Nanobody variants against a bacterial PspA/IM30 family protein

The target is a bacterial protein of the PspA/IM30 family, and the sequence used here may be a single domain of it. Its site is a helical surface with a hydrophobic stretch flanked by polar and charged side chains.

The target sequence is: MSDLDKMRKKVRKLQLRAAIAKMALQDLVEGLPGKWADIQEVAEKTQAVNAELDVAKRELASMKNLG

The binder is a 119-residue nanobody (VHH), which starts as: QLQLVESGGGLVQAGGSLRLSCTASGRADIMGWFRQGPGKEREFVALISWNGGSTYYADSVKGRFTISRDNAKNTLYLQMNSLKSEDTAVYYCAALRLRRLSLEFEIYWGKGTRVTVSS

A model of the two together, with the target as the first chain:
Amino acid sequence: MSDLDKMRKKVRKLQLRAAIAKMALQDLVEGLPGKWADIQEVAEKTQAVNAELDVAKRELASMKNLG
Amino acid sequence: QLQLVESGGGLVQAGGSLRLSCTASGRADIMGWFRQGPGKEREFVALISWNGGSTYYADSVKGRFTISRDNAKNTLYLQMNSLKSEDTAVYYCAALRLRRLSLEFEIYWGKGTRVTVSS
């Protein structure tokens, strides 16, 4: 598998993880005040996956320009 | 454990429409459609939450495909409009069960239904 193909696969996996995190965060909000203690952890994981996605998308764009 | 049965695939001309259905044997936190085109890896198409309040679409299908679900029937739908040749793929129903706060998930797959879009 080429480095470009590996990066494309990484972006696709991160996009899925980011979408799931968004849905979990929306579900948490709708269920408040229940599970209020989970807010920080769900938000931190949502932020982390979106940050990873942003980095991966930028790296993929750079690789396409060098090819 | 969780079983998924798709239907509705077929041959259709570009610009046409198809409606895919998937019946699940049980509940899942998120359901969705994925597809695998010739020579490609399986890719996400659309996701929907249990209550139907959240949907998420791949950019390539946004505005053309609509995901919906009927929880009383444990049935997931994908309405596909304005079909293009690049939509040719085996479409898989997927059910996602989330692990608590880790946001990791386990995916259960259907066997797929083939959609062929001819020009």

Residues are numbered sequentially along each chain, with no antibody numbering scheme. All structures and outcomes below are computed, so they are plausible predictions that no measurement has checked.

In the starting complex, the binder's I30, F34, L47, L96, L98 and F105 together cover target L16, I20 and M23. On one side, binder E41 forms a salt bridge with target R12. On the other, the binder's CDR2 loop faces target Q26, D27 and E30. Each mutant is made from the best design so far, called the parent sequence, and compared with it.

What does the swap N51L do in the binder's CDR2? It is computed to be highly favorable, and this mutant becomes the parent sequence. The asparagine hydrogen-bonds to target E30, whereas the leucine rests against both D27 and E30 and bonds to D27 through its backbone. Binder W50 also gains a backbone hydrogen bond to D27, and binder L47 reaches target I20. Acidic side chains have carbon stems that a nonpolar group can lie against, which may help the loop settle on the helix.

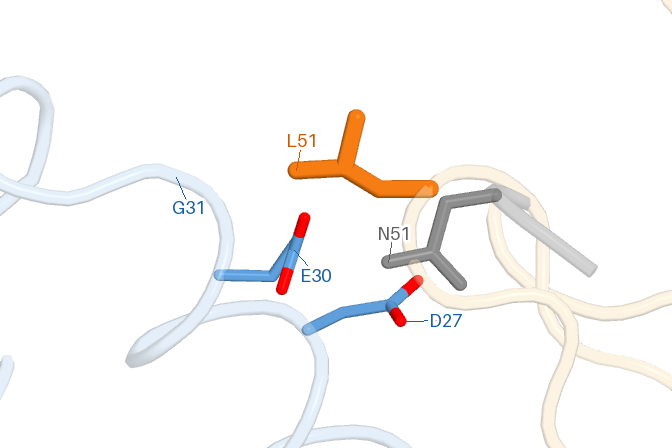
N51L is shown near target D27, E30 and G31, with the old binder laid onto the new pose, the old side chain gray, the new one orange and target residues blue. Each close-up shows one of several predicted models, with close polar atoms joined by dashes; the text counts only contacts that most of the models share.

How does G52T, at the next binder position, fare? The mutant is predicted to bind better, and the swap is carried forward. Glycine offers only a backbone hydrogen bond to target D27, while threonine puts a side chain against D27 and E30. The backbone bonds from binder W50 and L51 to D27 disappear, so the added side-chain contact seems to outweigh them.

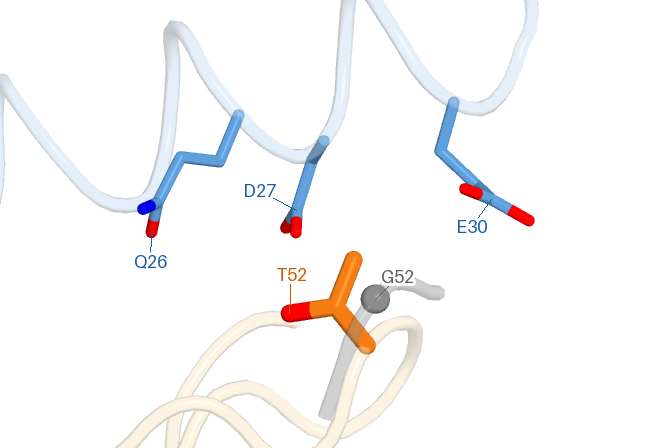
G52T is shown with target Q26, D27 and E30.

What happens with F105K in the binder's CDR3? Predicted binding is about the same, and the parent sequence keeps F105. In this parent the phenylalanine touches only target I20, and the lysine finds no lasting partner. Binder L101 leaves target D38 and binder L103 leaves target A21, while binder Y56 gains target L16. The contacts do not readily explain why these losses cost so little.

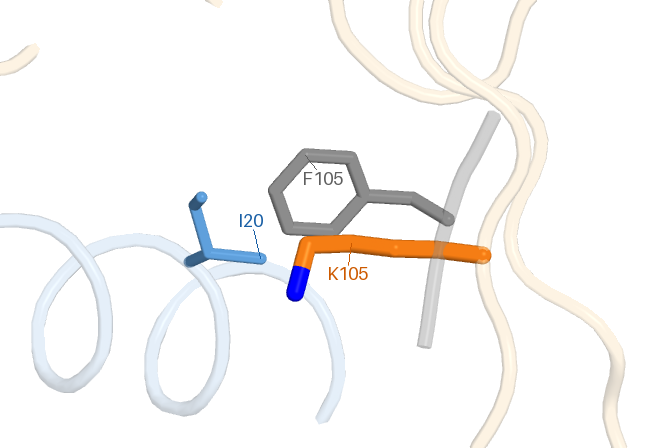
F105K is shown with target I20.

Does S49G, in CDR2, make a difference? It is computed to be strongly unfavorable, so S49 stays. The serine lies against target M23 and hydrogen-bonds to D27, whereas glycine only grazes M23. Binder L47 also loses target I20 and binder L51 loses target E30, although binder L98 picks up I20. A small side chain with a hydroxyl probably suits this spot, where the hydrophobic stretch meets the acidic one.

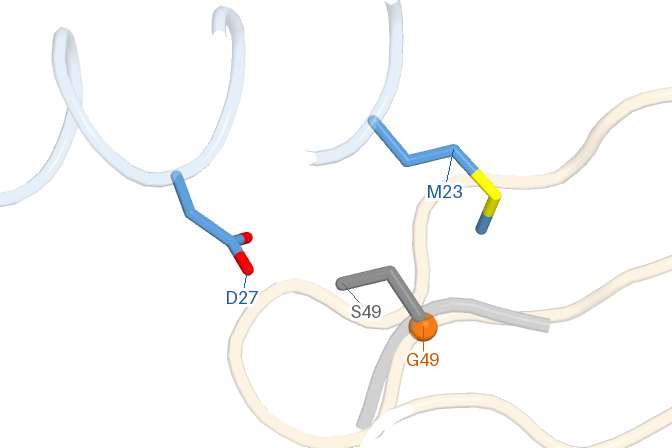
S49G is shown with target M23 and D27.

And S54G, further along the same loop? This mutant is predicted to bind much worse and is set aside. The serine's hydrogen bond to target Q26 goes, leaving only a faint touch on M23. Binder E41 loses a salt bridge to target K9, and binder L47 parts from target L16 and I20. In exchange, binder T52 bonds to target D27 and binder Y56 meets target K22 and M23. Glycine may loosen the loop, which could matter more than the lost hydroxyl.

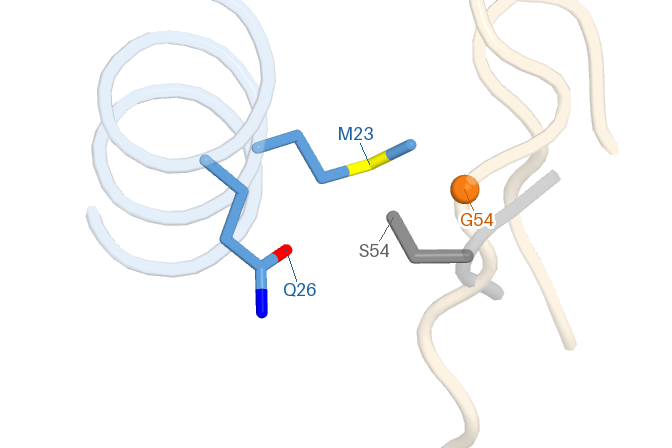
S54G is shown with target M23 and Q26.

What comes of pairing Y56H, just past the CDR2 loop, with L96I in CDR3? The pair is computed to be favorable, and both swaps enter the parent sequence. Histidine keeps the tyrosine's contact with target A19 and adds M23, while isoleucine sits on target I20 as leucine does. Binder E41 now lies against target R12, binder F44 meets target Q15, and binder T52 hydrogen-bonds to target D27. Binder L47 gives up target L16 and I20, and binder L51 gives up target E30. The fit seems to adjust across the site, and neither swap can be credited alone.

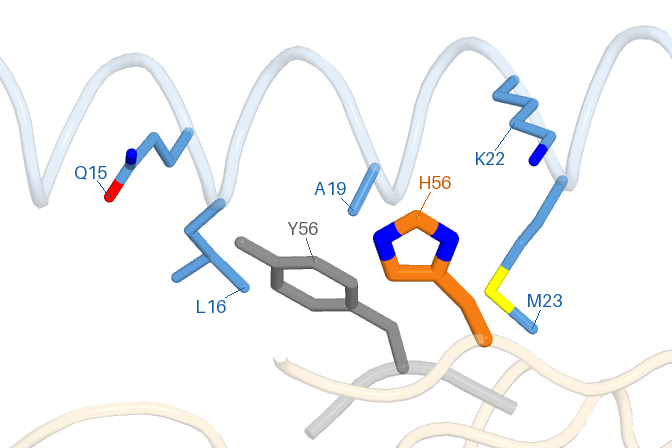
Y56H is shown with target Q15, L16, A19, K22 and M23.

How does the binder respond to L47Y, on the strand leading into CDR2? It is predicted to bind far worse, and L47 is retained. The leucine rests on target M23. Tyrosine keeps that contact and adds both packing and a hydrogen bond with Q26, but the nanobody takes up a different pose. The larger ring probably does not fit the parent's arrangement, and its new bond does not appear to repay the move.

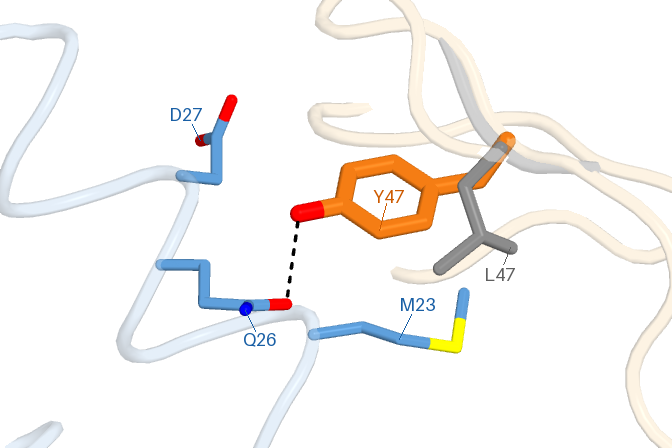
L47Y is shown with target M23, Q26 and D27, with the old binder laid onto the new pose.

What is the effect of F105E in CDR3? The swap is computed to be very unfavorable and is not kept. In the current parent sequence the ring spans target L16, R17 and I20, a broader role than it has in the parent of F105K. Glutamate reaches only I20. Binder E41, F44 and H56 lose their packing against target R12, Q15 and M23, respectively. CDR3 gains backbone hydrogen bonds to target K45 and E41 and a salt bridge to target D38, but these apparently cannot replace the lost packing.

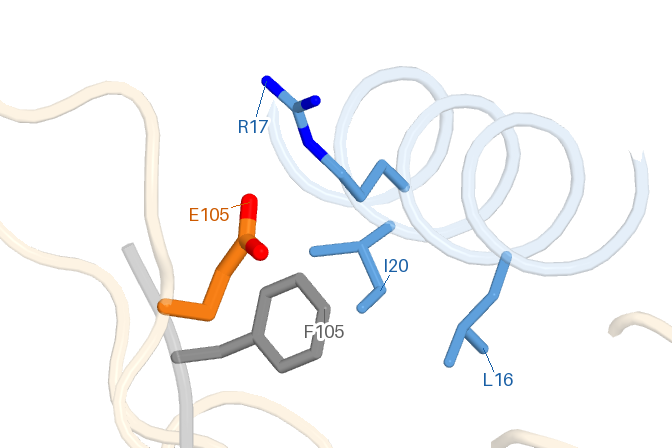
F105E is shown with target L16, R17 and I20.

What if the binder takes L47S and F105V together? The mutant is predicted to bind much worse, and the parent sequence stands. No reliable placement on the target emerges, so there are no new contacts to read. Both swaps shrink side chains that cover the target's hydrophobic stretch, L47 at M23 and F105 at L16 and I20. That is a plausible cause, though this mutant cannot separate their effects.

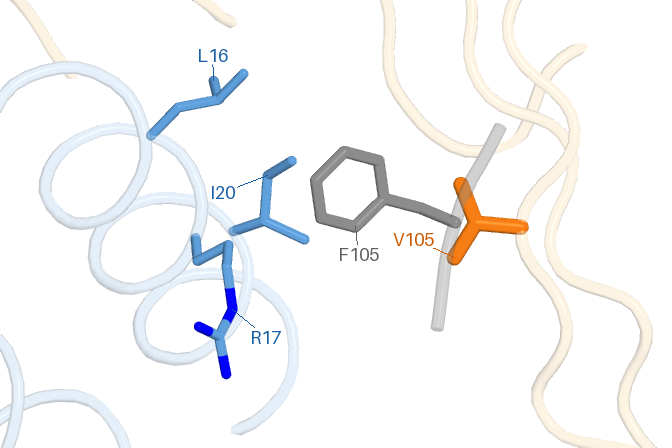
F105V is shown with target L16, R17 and I20, with the variant laid onto the earlier design's pose.

What does T52G, a return to the starting residue, do in this parent? It is computed to be strongly unfavorable, so threonine remains. T52 hydrogen-bonds to target D27 and lies against D27 and E30, while glycine holds no consistent contact. Binder L51 and R100 also come away from D27, breaking the R100 salt bridge, although binder S54 gains a hydrogen bond there. Together with G52T, this suggests that threonine helps organize the binder around D27.

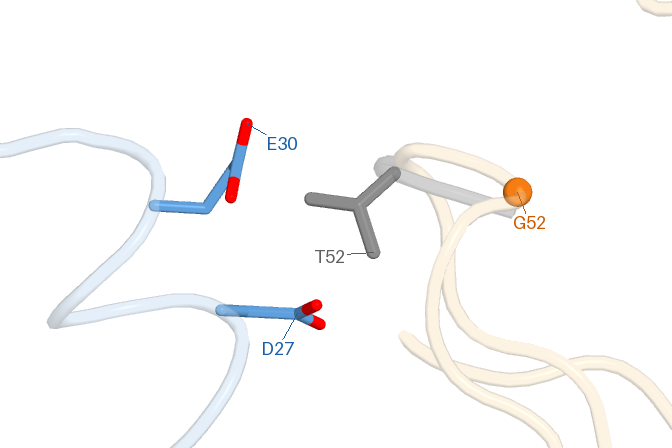
T52G is shown with target D27 and E30.

How does the binder swap F105D turn out? This mutant is predicted to bind far worse and is dropped. Aspartate keeps none of the ring's contacts with target L16, R17 and I20, and the pose shifts. Binder L98 gains target A24, but the packing against target R12, Q15 and M23 that is lost with F105E is lost here too. A short, charged side chain seems a poor cover for this largely nonpolar surface.

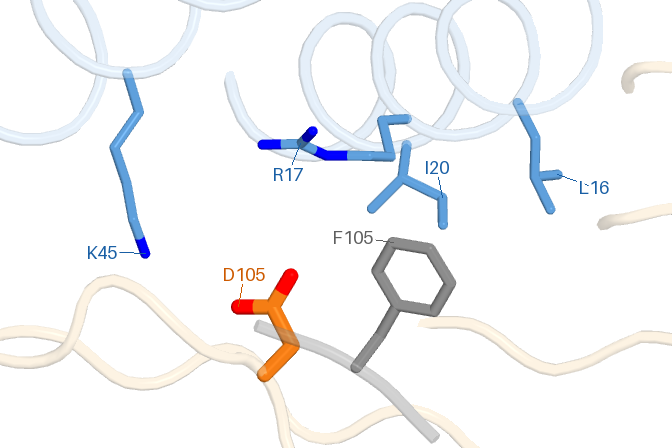
F105D is shown with target L16, R17, I20 and K45.

What do T52N and S54V do jointly in CDR2? They are computed to be unfavorable, and neither is adopted. Asparagine keeps the hydrogen bond to target D27 and the contact with E30, but no longer packs against D27. Valine leans on target Q26, which the serine only brushes in this parent. Binder E41 gains target K9, while binder R100 leaves its salt bridge with D27 and sits by target K35, another positive charge. That exchange may explain the decline, which cannot be assigned to either swap.

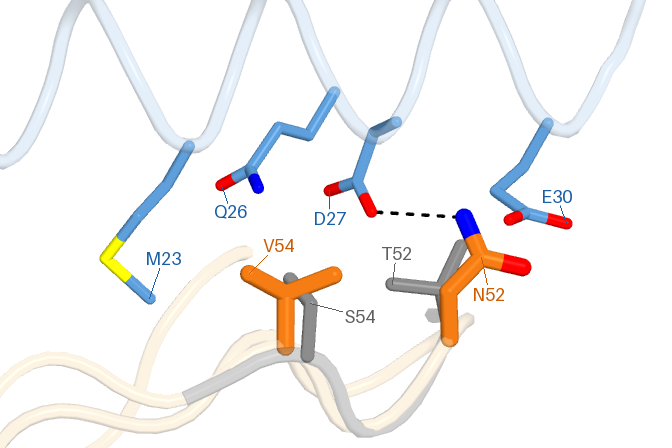
T52N and S54V are shown with target M23, Q26, D27 and E30.

What about I30M, in the binder's CDR1, combined with L47Y? The mutant is predicted to bind much worse, leaving the parent sequence unchanged. Isoleucine covers target I20 and M23, whereas methionine lies on A24 and D27 in a different pose. The tyrosine keeps the leucine's contact with M23 and also touches and hydrogen-bonds to D27. L47Y alone is already very unfavorable in the predictions, so I30M offers no evident rescue, and its own effect is unknown.

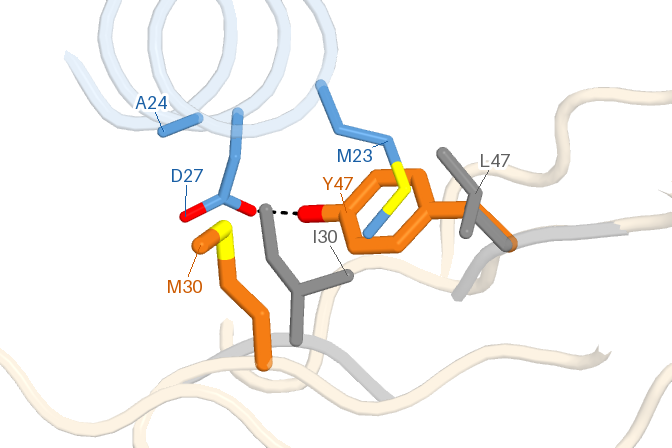
L47Y and I30M are shown with target M23, A24 and D27, with the old binder laid onto the new pose.

How do I48V, at the base of CDR2, and F105L fare together? The combination is computed to be highly unfavorable and goes no further. Binder position 48 scarcely reaches target M23 with either side chain. Leucine at 105 keeps target I20 but loses L16 and R17. Binder E41, F44 and H56 again lose packing contacts, while binder S54 gains a hydrogen bond to target Q26. The resemblance to F105E points toward position 105, but an effect of I48V within the nanobody cannot be excluded.

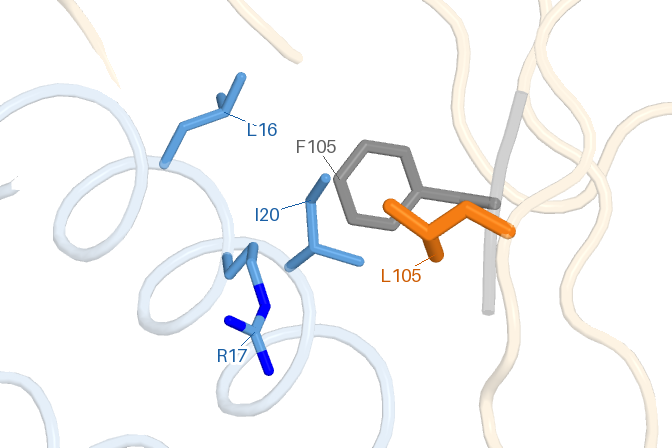
F105L is shown with target L16, R17 and I20.

What does F105V do on its own? It is predicted to bind far worse, so phenylalanine stays. Valine touches target I20 but falls short of L16 and R17. Binder H56 loses target M23, and binder R100 trades its salt bridge with target D27 for a place near the positive target K35. In this parent, being hydrophobic seems insufficient at position 105, and the reach of the side chain probably matters too.

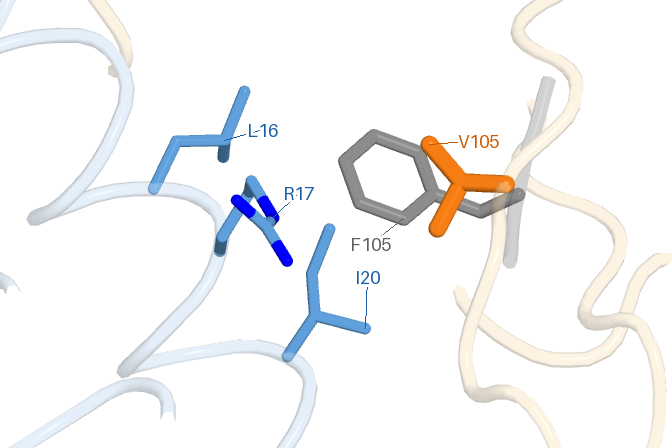
F105V is shown with target L16, R17 and I20.

What follows from S54A in CDR2? The swap is computed to be roughly neutral, and the parent sequence keeps serine. Here S54 only skims target M23, Q26 and D27, and alanine similarly skims M23 and Q26. The hydroxyl therefore looks dispensable. This fits the idea that S54G suffers from added flexibility, although the two mutants have different parents.

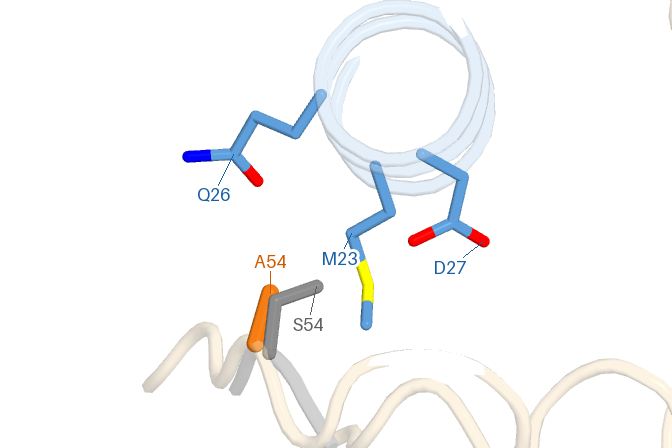
S54A is shown with target M23, Q26 and D27.

The best design overall carries N51L, G52T, Y56H and L96I. It is predicted to bind far better than the start, with a confidently modelled interface, and its sequence is: QLQLVESGGGLVQAGGSLRLSCTASGRADIMGWFRQGPGKEREFVALISWLTGSTHYADSVKGRFTISRDNAKNTLYLQMNSLKSEDTAVYYCAAIRLRRLSLEFEIYWGKGTRVTVSS

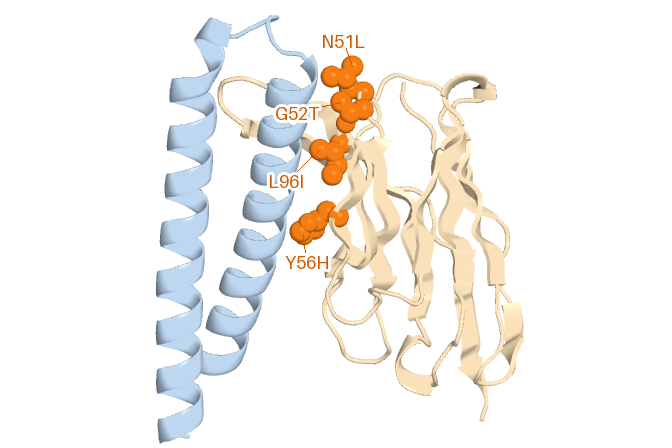
The whole final complex is shown with the target pale blue, the binder pale orange and the side chains that differ from the start as orange spheres.

Against this target, the predictions favor broad nonpolar cover of L16, I20 and M23, supplied by the binder's I30, F34, F44, L47, I96, L98 and F105. Binder H56 adds contact with target A19 and M23. In the final design, position 105 does best with phenylalanine, which spans target L16, R17 and I20, and position 47 prefers leucine to the bulkier tyrosine. At the edges, binder E41 meets target R12, binder L101 meets target D38 and E41, and binder L103 meets target A21 and K45, though no swap tests those positions.

Around target D27 and E30, the predictions favor close packing combined with polar bonds. That means serine at binder position 49, leucine at 51, threonine at 52, and R100 placed to form a salt bridge with D27. Position 54 accepts serine or alanine. They disfavor glycine at 49, 52 or 54, acidic or smaller aliphatic side chains at 105, and swaps that gain a hydrogen bond at the price of moving the nanobody out of its pose.